# Designing a minibinder for a bacterial YlxR family protein

The target is a bacterial YlxR family protein: MKGHIPERTCVGCRRKAPKGQFVRVARAPGGGVSIDPTGRSPGRGAYVCPREGCVRQARKRRALSRALRVEVDEGFYDELLRYVLRLRGPQD

The binder starts as: GPEYFSGHMNEIYELSLRNPVLAISQIDPEDIEGELSGLSKAERRRIKRRHEEALDAIDPDAEAAEGFVREVLREIFAAVEKSKALQ

In silico complex, binder last:
């Protein structure tokens, strides 16, 4: 297999890296915004590093609202923060 | 599917045969920039606009949206093919 893995850009820190290094956030048809762990949710996508700092930077700059073309409220950023902290492990 | 597509575009092409709505959703602006680098800026912009139109037309309850999405997917795949041939 010729391994060309597509790159994405973190909406928080703007780092470019292979798609699998990011958490995908999807805006579903019909408008709902959700965390997309498998990357298989239909609709527009935006990508963020699985790191607290990148989530906070995306929140500060309202980057998800811009990327998904829908208002993304503070509650969703709280949910996303909790999600990425769980990925980093509970032993902190 | 076209043998000169990247692995990512081949996966999207295969998905499009069964689920065009999901296939169009797996294409992001970065893919258009990378896969269509052999095309002019104007042509890339046109394909980006068509892709955006297809994403805006997705409706899980609307059968007609599948036809439009398939049309845009054909345009994207043709553009990738043309881009590769020009490089």
């Amino acid at each position: 297999m010729k391994g060309h893995i597509p790159e994405r850009t973190c909406v928080g820190c703007r780092r470019k890296a292979p798609k699998g290094q990011f958490v995908r956030v999807a805006r579903a048809p019909g408008g709902g915004v959700s965390i997309d762990p498998t990357g298989r949710s239909p609709g527009r996508g935006a990508y963020v590093c699985p790191r607290e700092g990148c989530v906070r930077q995306a929140r500060k700059r309202r980057a998800l609202s811009r990327a998904l073309r829908v208002e993304v409220d503070e509650g969703f950023y709280d949910e996303l923060l909790r999600y990425v902290l769980r990925l980093r492990g509970p032993q902190d | 599917g076209p043998e000169y597509f990247s692995g990512h575009m081949n996966e999207i092409y295969e998905l499009s045969l069964r689920n065009p709505v999901l296939a169009i959703s797996q294409i992001d602006p970065e893919d258009i920039e990378g896969e269509l680098s052999g095309l002019s800026k104007a042509e890339r912009r046109r394909i980006k606009r068509r892709h955006e139109e297809a994403l805006d037309a997705i409706d899980p309850d609307a059968e007609a949206a599948e036809g439009f999405v398939r049309e845009v997917l054909r345009e994207i795949f043709a553009a990738v093919e043309k881009s590769k041939a020009l490089q």

Every structure and outcome here comes from a model's prediction, not from an experiment.

## 1. Asp31 to Leu

Consider changing the binder's Asp31, which forms a salt bridge from helix 3 to target Arg8, to Leu. Does this raise, lower or preserve binding?

It lowers predicted binding sharply, leaving no reliable bound structure. Leucine cannot pair with arginine's positive charge, which probably explains the loss. The parent sequence, meaning the best design so far, stays unchanged until a candidate beats it.

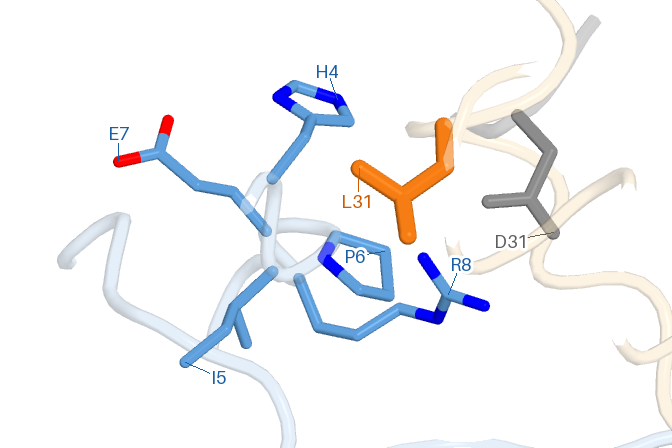
Asp31 to Leu is overlaid on the parent pose near target Glu7 and Arg8, with the old side chain gray, the new one orange and target residues blue. In every panel, a dashed line is a polar contact in that particular model; the text counts only contacts that most of the models share.

## 2. Asp28 to Asn and Glu30 to Arg

The binder's loop residue Asp28 pairs with target Arg8 and hydrogen-bonds to target Tyr47. Glu30, in binder helix 3, rests against target Arg8 and bonds to the target's Thr9 backbone. Are these substitutions favourable?

No, they are predicted to be very unfavourable, and the binder cannot be placed reliably. Removing two acids and adding a positive charge beside arginine probably hurts, though neither substitution can be singled out.

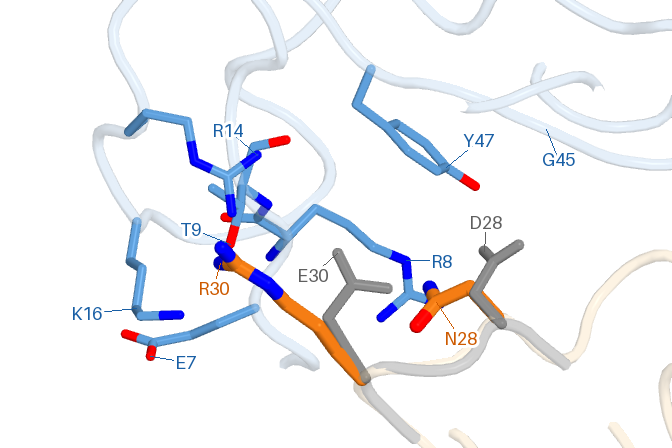
Asp28 to Asn and Glu30 to Arg are overlaid on the parent pose near target Arg8, Thr9 and Tyr47.

## 3. Glu30 to Phe

Here only Glu30 changes, beside target Arg8 and Thr9. Is phenylalanine predicted to strengthen or weaken binding?

It is predicted to weaken it. The ring merely grazes target Glu7 and Lys16, and other binder residues lose contacts with target Arg24 and Tyr47. This polar site seems to need a hydrogen-bonding side chain.

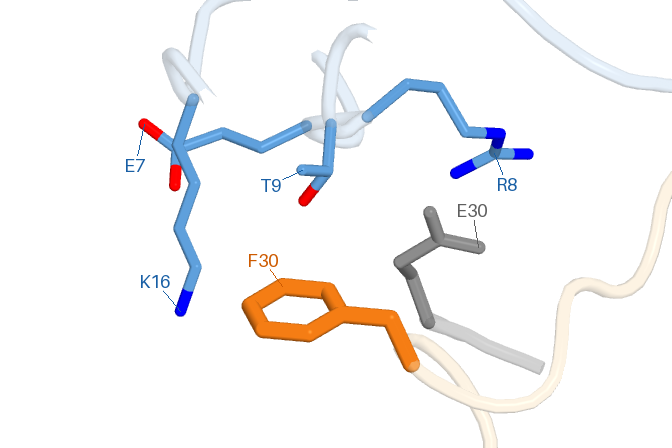
Glu30 to Phe appears with target Glu7, Arg8, Thr9 and Lys16.

## 4. Val21 to Ala and Ser25 to Pro

In binder helix 2, Val21 brushes target Pro42. Ser25 nestles against target Pro42 and Gly43, hydrogen-bonding to the latter's backbone and, through its own backbone, to target Arg24. How do the substitutions affect the bound state?

The modelled complex is greatly destabilised, with no dependable arrangement. Proline removes the hydroxyl and may distort the helix, although alanine could contribute too.

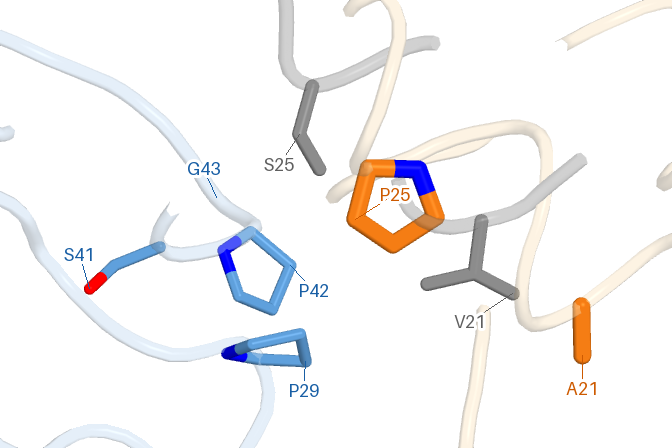
Val21 to Ala and Ser25 to Pro appear with target Pro42 and Gly43.

## 5. Ser25 to Asp

Now Ser25 alone changes, against target Pro42 and Gly43. What does aspartate do to binding?

It badly erodes predicted binding, and no convincing complex forms. Even on this arginine-rich target, an acid probably fits poorly where a small hydroxyl meets the backbone.

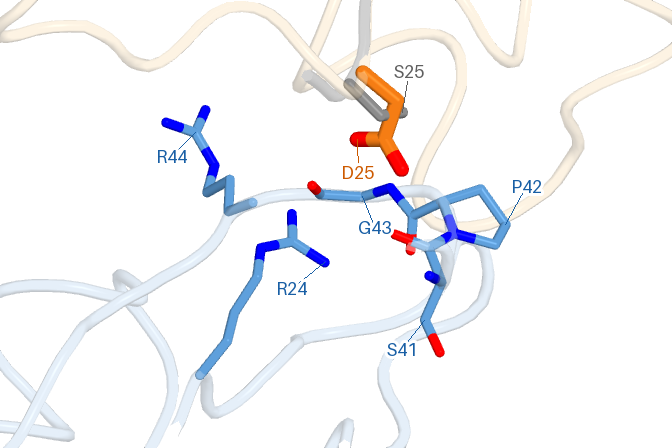
Ser25 to Asp is overlaid on the parent pose near target Arg24, Pro42 and Gly43.

## 6. Asp28 to Thr

Binder Asp28 engages target Arg8 and Tyr47. Is the threonine candidate a weaker or stronger partner?

Much weaker, the prediction suggests, with no settled placement. A neutral, branched side chain presumably cannot reproduce aspartate's charge pairing or its fit in the loop.

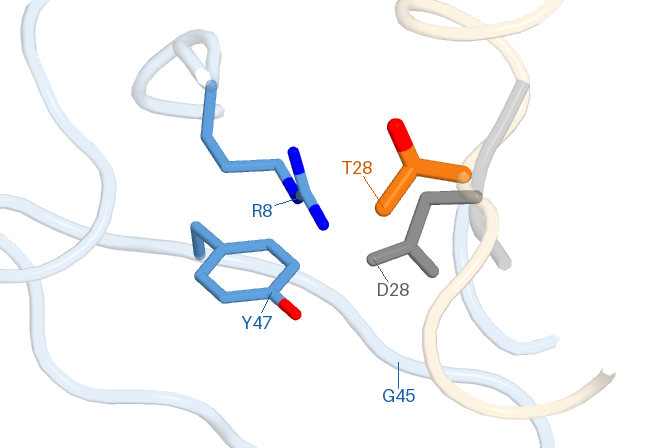
Asp28 to Thr appears with target Arg8, Gly45 and Tyr47.

## 7. Leu22 to Phe

Consider binder Leu22, which leans on target Arg40 from helix 2. Does phenylalanine raise, lower or preserve binding?

It lowers predicted binding. The ring lies against target Pro42 instead, suggesting that leucine's smaller shape suits this surface better.

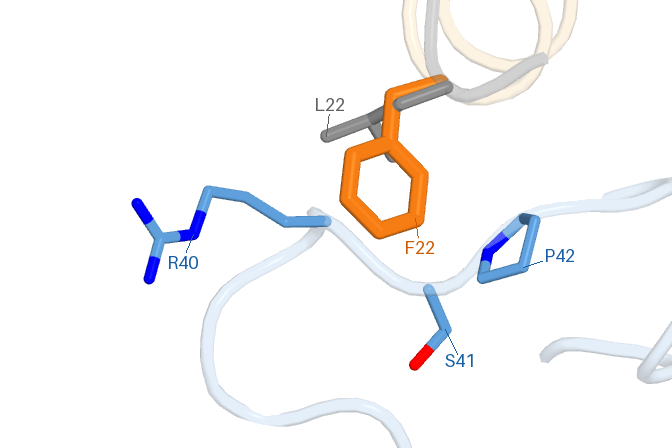
Leu22 to Phe appears with target Arg40, Ser41 and Pro42.

## 8. Glu30 to Asp

Binder Glu30 touches target Arg8 and bonds to the target's Thr9 backbone. Could you say whether shortening it is favourable?

Yes, it is predicted to be favourable, and this candidate becomes the parent sequence. Asp30 bonds to both backbone and side chain of target Thr9 and forms a salt bridge with target Lys16. The shorter acid seems better positioned.

Elsewhere, binder Gln26 gains a backbone hydrogen bond to target Arg8, and binder Asp59 pairs with target Arg27. Binder Asp28, however, loses its salt bridge and its hold on target Tyr47.

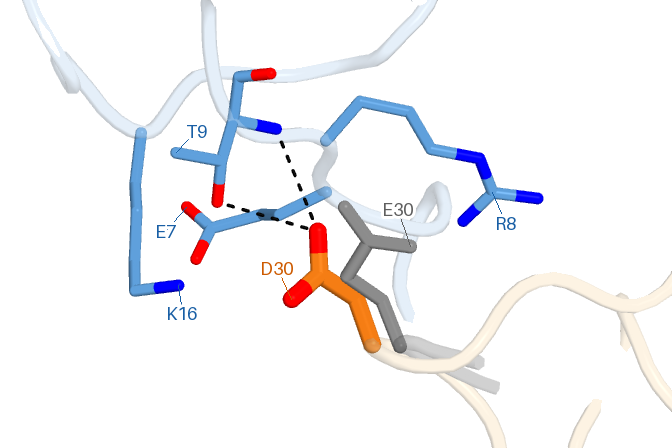
Glu30 to Asp appears with target Arg8, Thr9 and Lys16.

## 9. Leu55 to Thr and Asp59 to Glu

In binder helix 4, Leu55 rests on target Arg44, while Asp59 pairs with target Arg27 and bonds backbone to backbone with target Gly30. Is this candidate predicted to strengthen or weaken binding?

It is predicted to weaken it. Those contacts all survive, and Glu59 also lies along target Arg27, so the contacts do not explain the decline. Threonine's poorer fit in helices is one possibility.

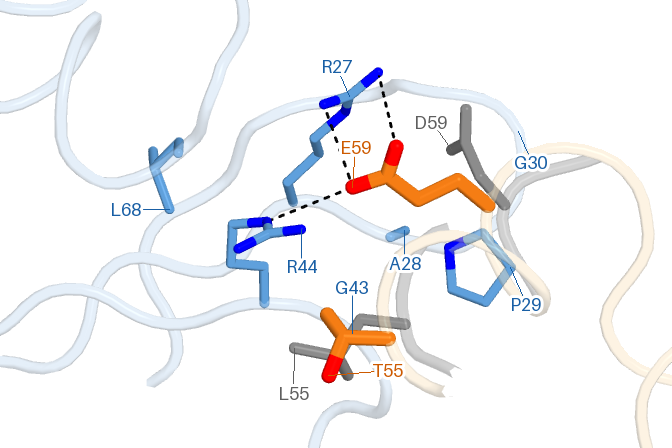
Leu55 to Thr and Asp59 to Glu appear with target Arg27, Gly30 and Arg44.

## 10. Asp59 to Lys and Ala85 to Asp

Binder Asp59 pairs with target Arg27, whereas Ala85, in binder helix 5, has no lasting target contact. How would you characterise the impact on the bound state?

It is severely destabilised in the model, leaving the binder's position uncertain. Repulsion between lysine and arginine is plausible, though that substitution is not isolated.

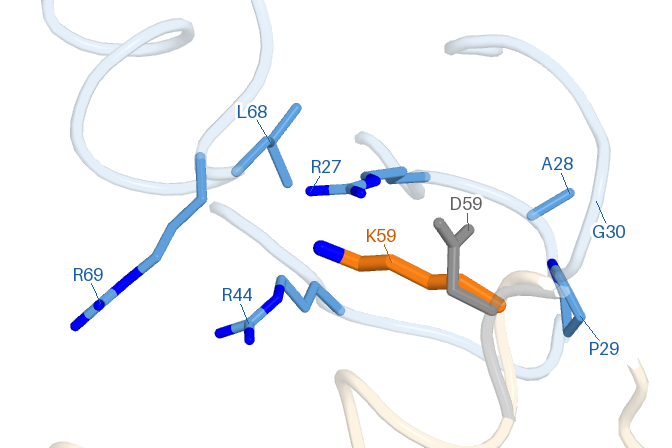
Asp59 to Lys is overlaid on the parent pose near target Arg27 and Gly30.

## 11. Glu52 to Trp and Ile58 to Met

In binder helix 4, Glu52 forms salt bridges with target Arg44 and Arg69, and Ile58 touches target Pro29. How does binding change?

Predicted binding stays about the same, so the parent sequence stands. Trp52 lies against both arginines, and Met58 reaches target Gly43 as well as Pro29. Added packing may offset the lost salt bridges, which include binder Asp59's.

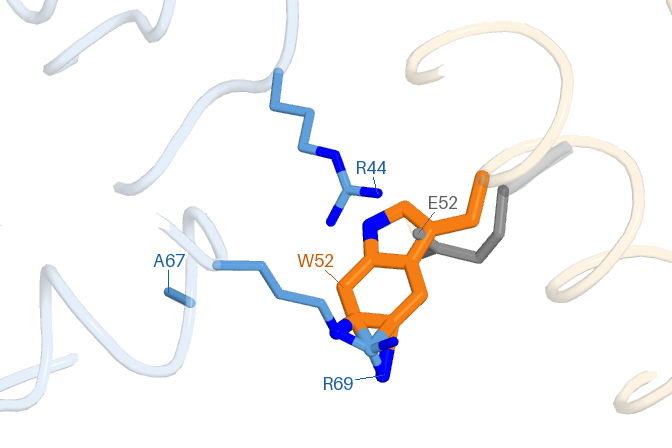
Glu52 to Trp appears with target Arg44 and Arg69.

## 12. Gly34 to Gln

Gly34, in binder helix 3, makes no persistent target contact. Does glutamine make a weaker or stronger partner?

A stronger one, by prediction, and Gln34 joins the parent sequence. It only skims target Glu7, which explains little. Replacing flexible glycine may steady the helix.

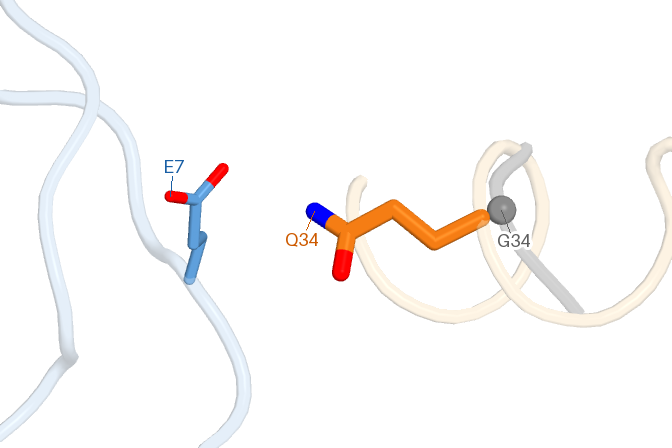
Gly34 to Gln appears with target Glu7.

## 13. Glu52 to Lys and Asp59 to Lys

Consider reversing both binder charges: Glu52 pairs with target Arg44 and Arg69, and Asp59 with target Arg27. Does this raise, lower or preserve binding?

It lowers predicted binding drastically, and no trustworthy complex emerges. The lysines probably repel these arginines, though their effects cannot be separated.

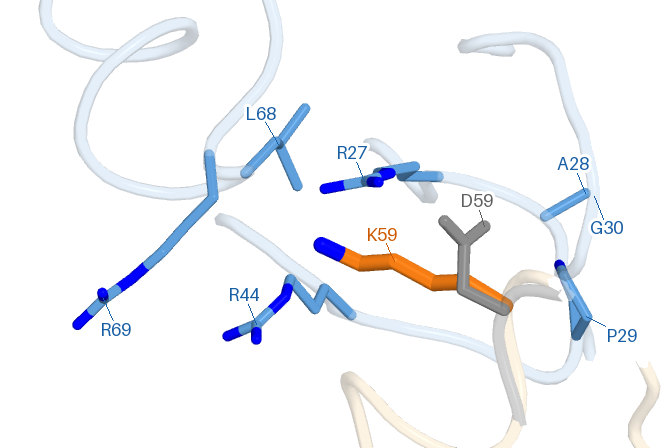
Asp59 to Lys is overlaid on the parent pose near target Arg27, Arg44 and Arg69.

## 14. Glu52 to Asn and Asp59 to Glu

The same binder acids, facing the same target arginines, now become a neutral amide and a longer acid. Is that favourable?

Yes, the prediction is favourable, and both substitutions enter the parent sequence. Asn52 hydrogen-bonds to target Arg44 and Arg69, so a charge there seems dispensable. Glu59 keeps aspartate's bonds and adds packing against target Arg27, which may help, but neither substitution earns the credit alone.

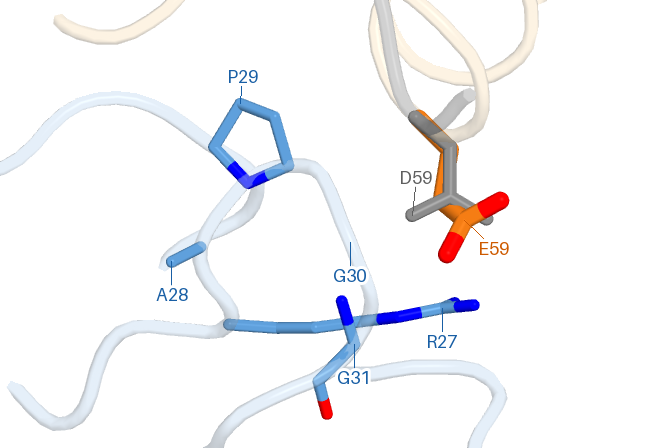
Asp59 to Glu appears with target Arg27, Pro29 and Gly30.

## 15. Gly7 to Lys and Glu35 to Leu

Gly7, in binder helix 1, grazes target His4, while Glu35, in binder helix 3, has no regular target partner. Is this candidate predicted to strengthen or weaken binding?

It is predicted to weaken it. Neither new residue holds the target, but binder Gln34 loses a hydrogen bond that it makes in the current parent to the target's Glu7 backbone. The effect may be indirect.

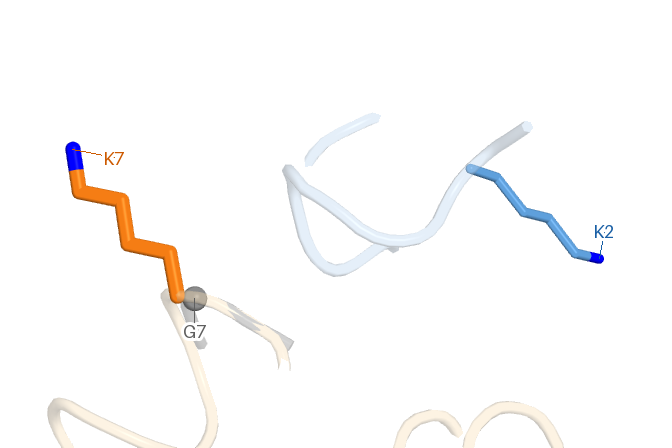
Gly7 to Lys appears with target Lys2.

## 16. His8 to Phe

His8, in binder helix 1, sits against target Pro6. What is phenylalanine's impact on the bound state?

Its predicted stability is essentially unaltered, and histidine stays. Phe8 covers the same proline, while binder Glu59 gains a hydrogen bond to the target's Gly30 backbone. Either ring apparently serves.

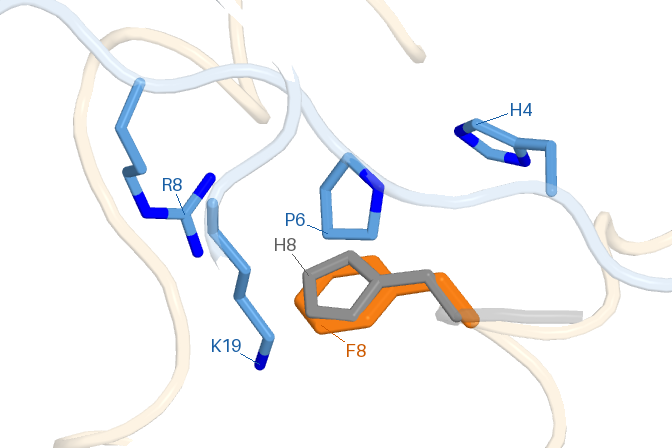
His8 to Phe appears with target His4 and Pro6.

## 17. Leu22 to Phe and Leu55 to Tyr

Binder Leu22 now touches target Arg40 and Pro42, and binder Leu55 rests on target Arg44. How do two aromatic rings change binding?

They erode predicted binding heavily. Phe22 loses target Pro42, and although Tyr55 adds contact with target Gly43, binder Asn52 loses its bond to target Arg69. Both rings may be too bulky, but only Phe22 has been unfavourable in isolation.

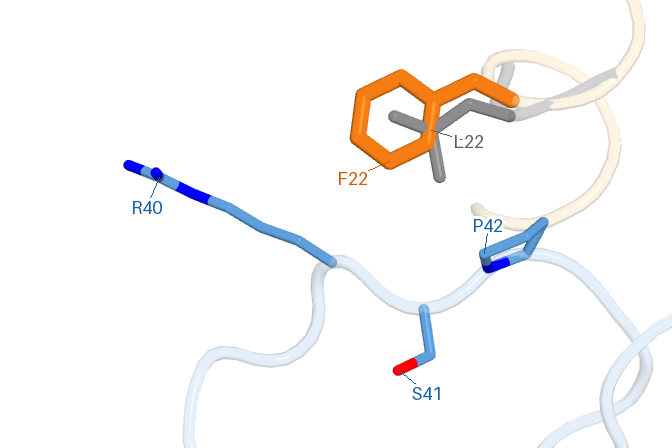
Leu22 to Phe appears with target Arg40 and Pro42.

## 18. Gln34 to Gly

Binder Gln34 now lies against target Glu7 and bonds to its backbone. Does restoring glycine make a weaker or stronger partner?

Far weaker, the model indicates. That contact vanishes, and binder Leu22, Ser25 and Asp30 each lose an interaction, despite gains elsewhere. Glutamine probably helps hold this whole stretch in position.

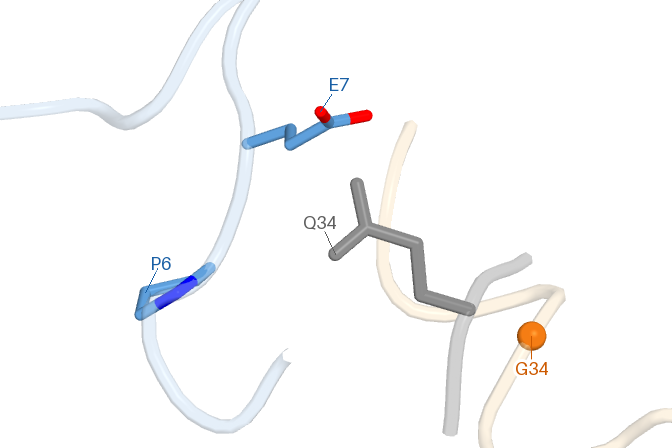
Gln34 to Gly appears with target Pro6 and Glu7.

## 19. Glu3 to Ala

Consider Glu3, a binder loop residue with no sustained target contact. Does alanine raise, lower or preserve binding?

It roughly preserves predicted binding, presumably because alanine does not engage the target either. The parent sequence keeps Glu3.

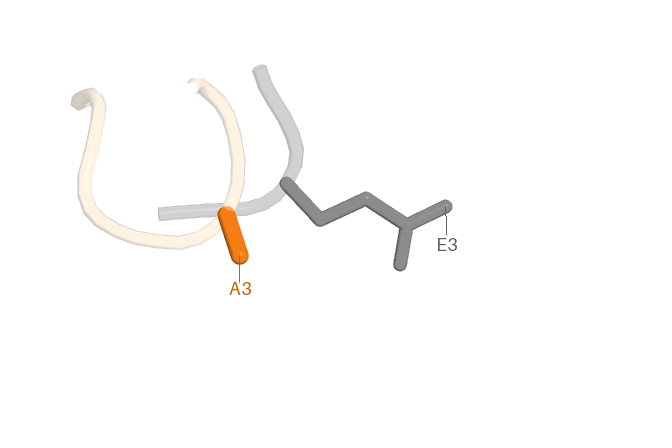
Glu3 to Ala appears with no target residue close enough to draw.

## What the predictions favour

The best design is candidate 14, which carries Glu30 to Asp, Gly34 to Gln, Glu52 to Asn and Asp59 to Glu. It is predicted to bind far better than the start, through a confidently modelled interface.

Its sequence is: GPEYFSGHMNEIYELSLRNPVLAISQIDPDDIEQELSGLSKAERRRIKRRHNEALDAIEPDAEAAEGFVREVLREIFAAVEKSKALQ

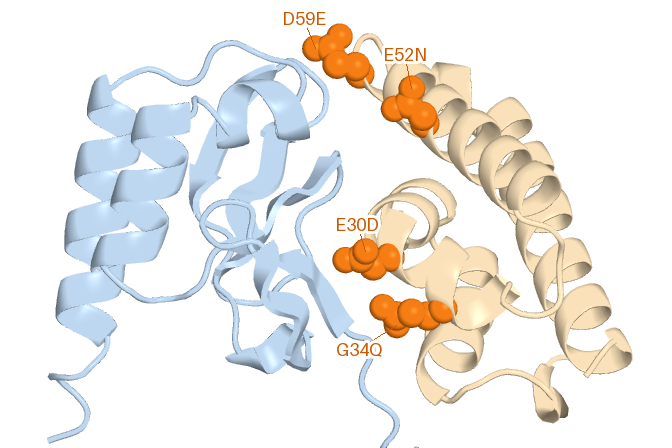
The final complex shows the target in pale blue and the binder in pale orange, with side chains that differ from the start as orange spheres.

The predictions favour acids facing the target's basic residues: binder Asp28 and Asp31 at target Arg8, binder Asp30 at target Lys16 and Thr9, and binder Glu59 at target Arg27. Binder Asp56 also pairs with target Arg44, though it is never varied. At binder position 52, neutral asparagine works when accompanied by Glu59.

Around these charges, the predictions favour a binder with small Ser25 against the target backbone, Gln34 reaching target Glu7, and leucines at 22 and 55. Binder position 8 accepts histidine or phenylalanine, and binder Ile58 supplies nonpolar contact with target Pro29.

They disfavour removing the binder's acids at 28, 30 or 31, replacing Ser25 with an acid, enlarging Leu22 to a ring, or leaving glycine at 34. Candidates that point positive side chains at the target's arginines all fare much worse in the model.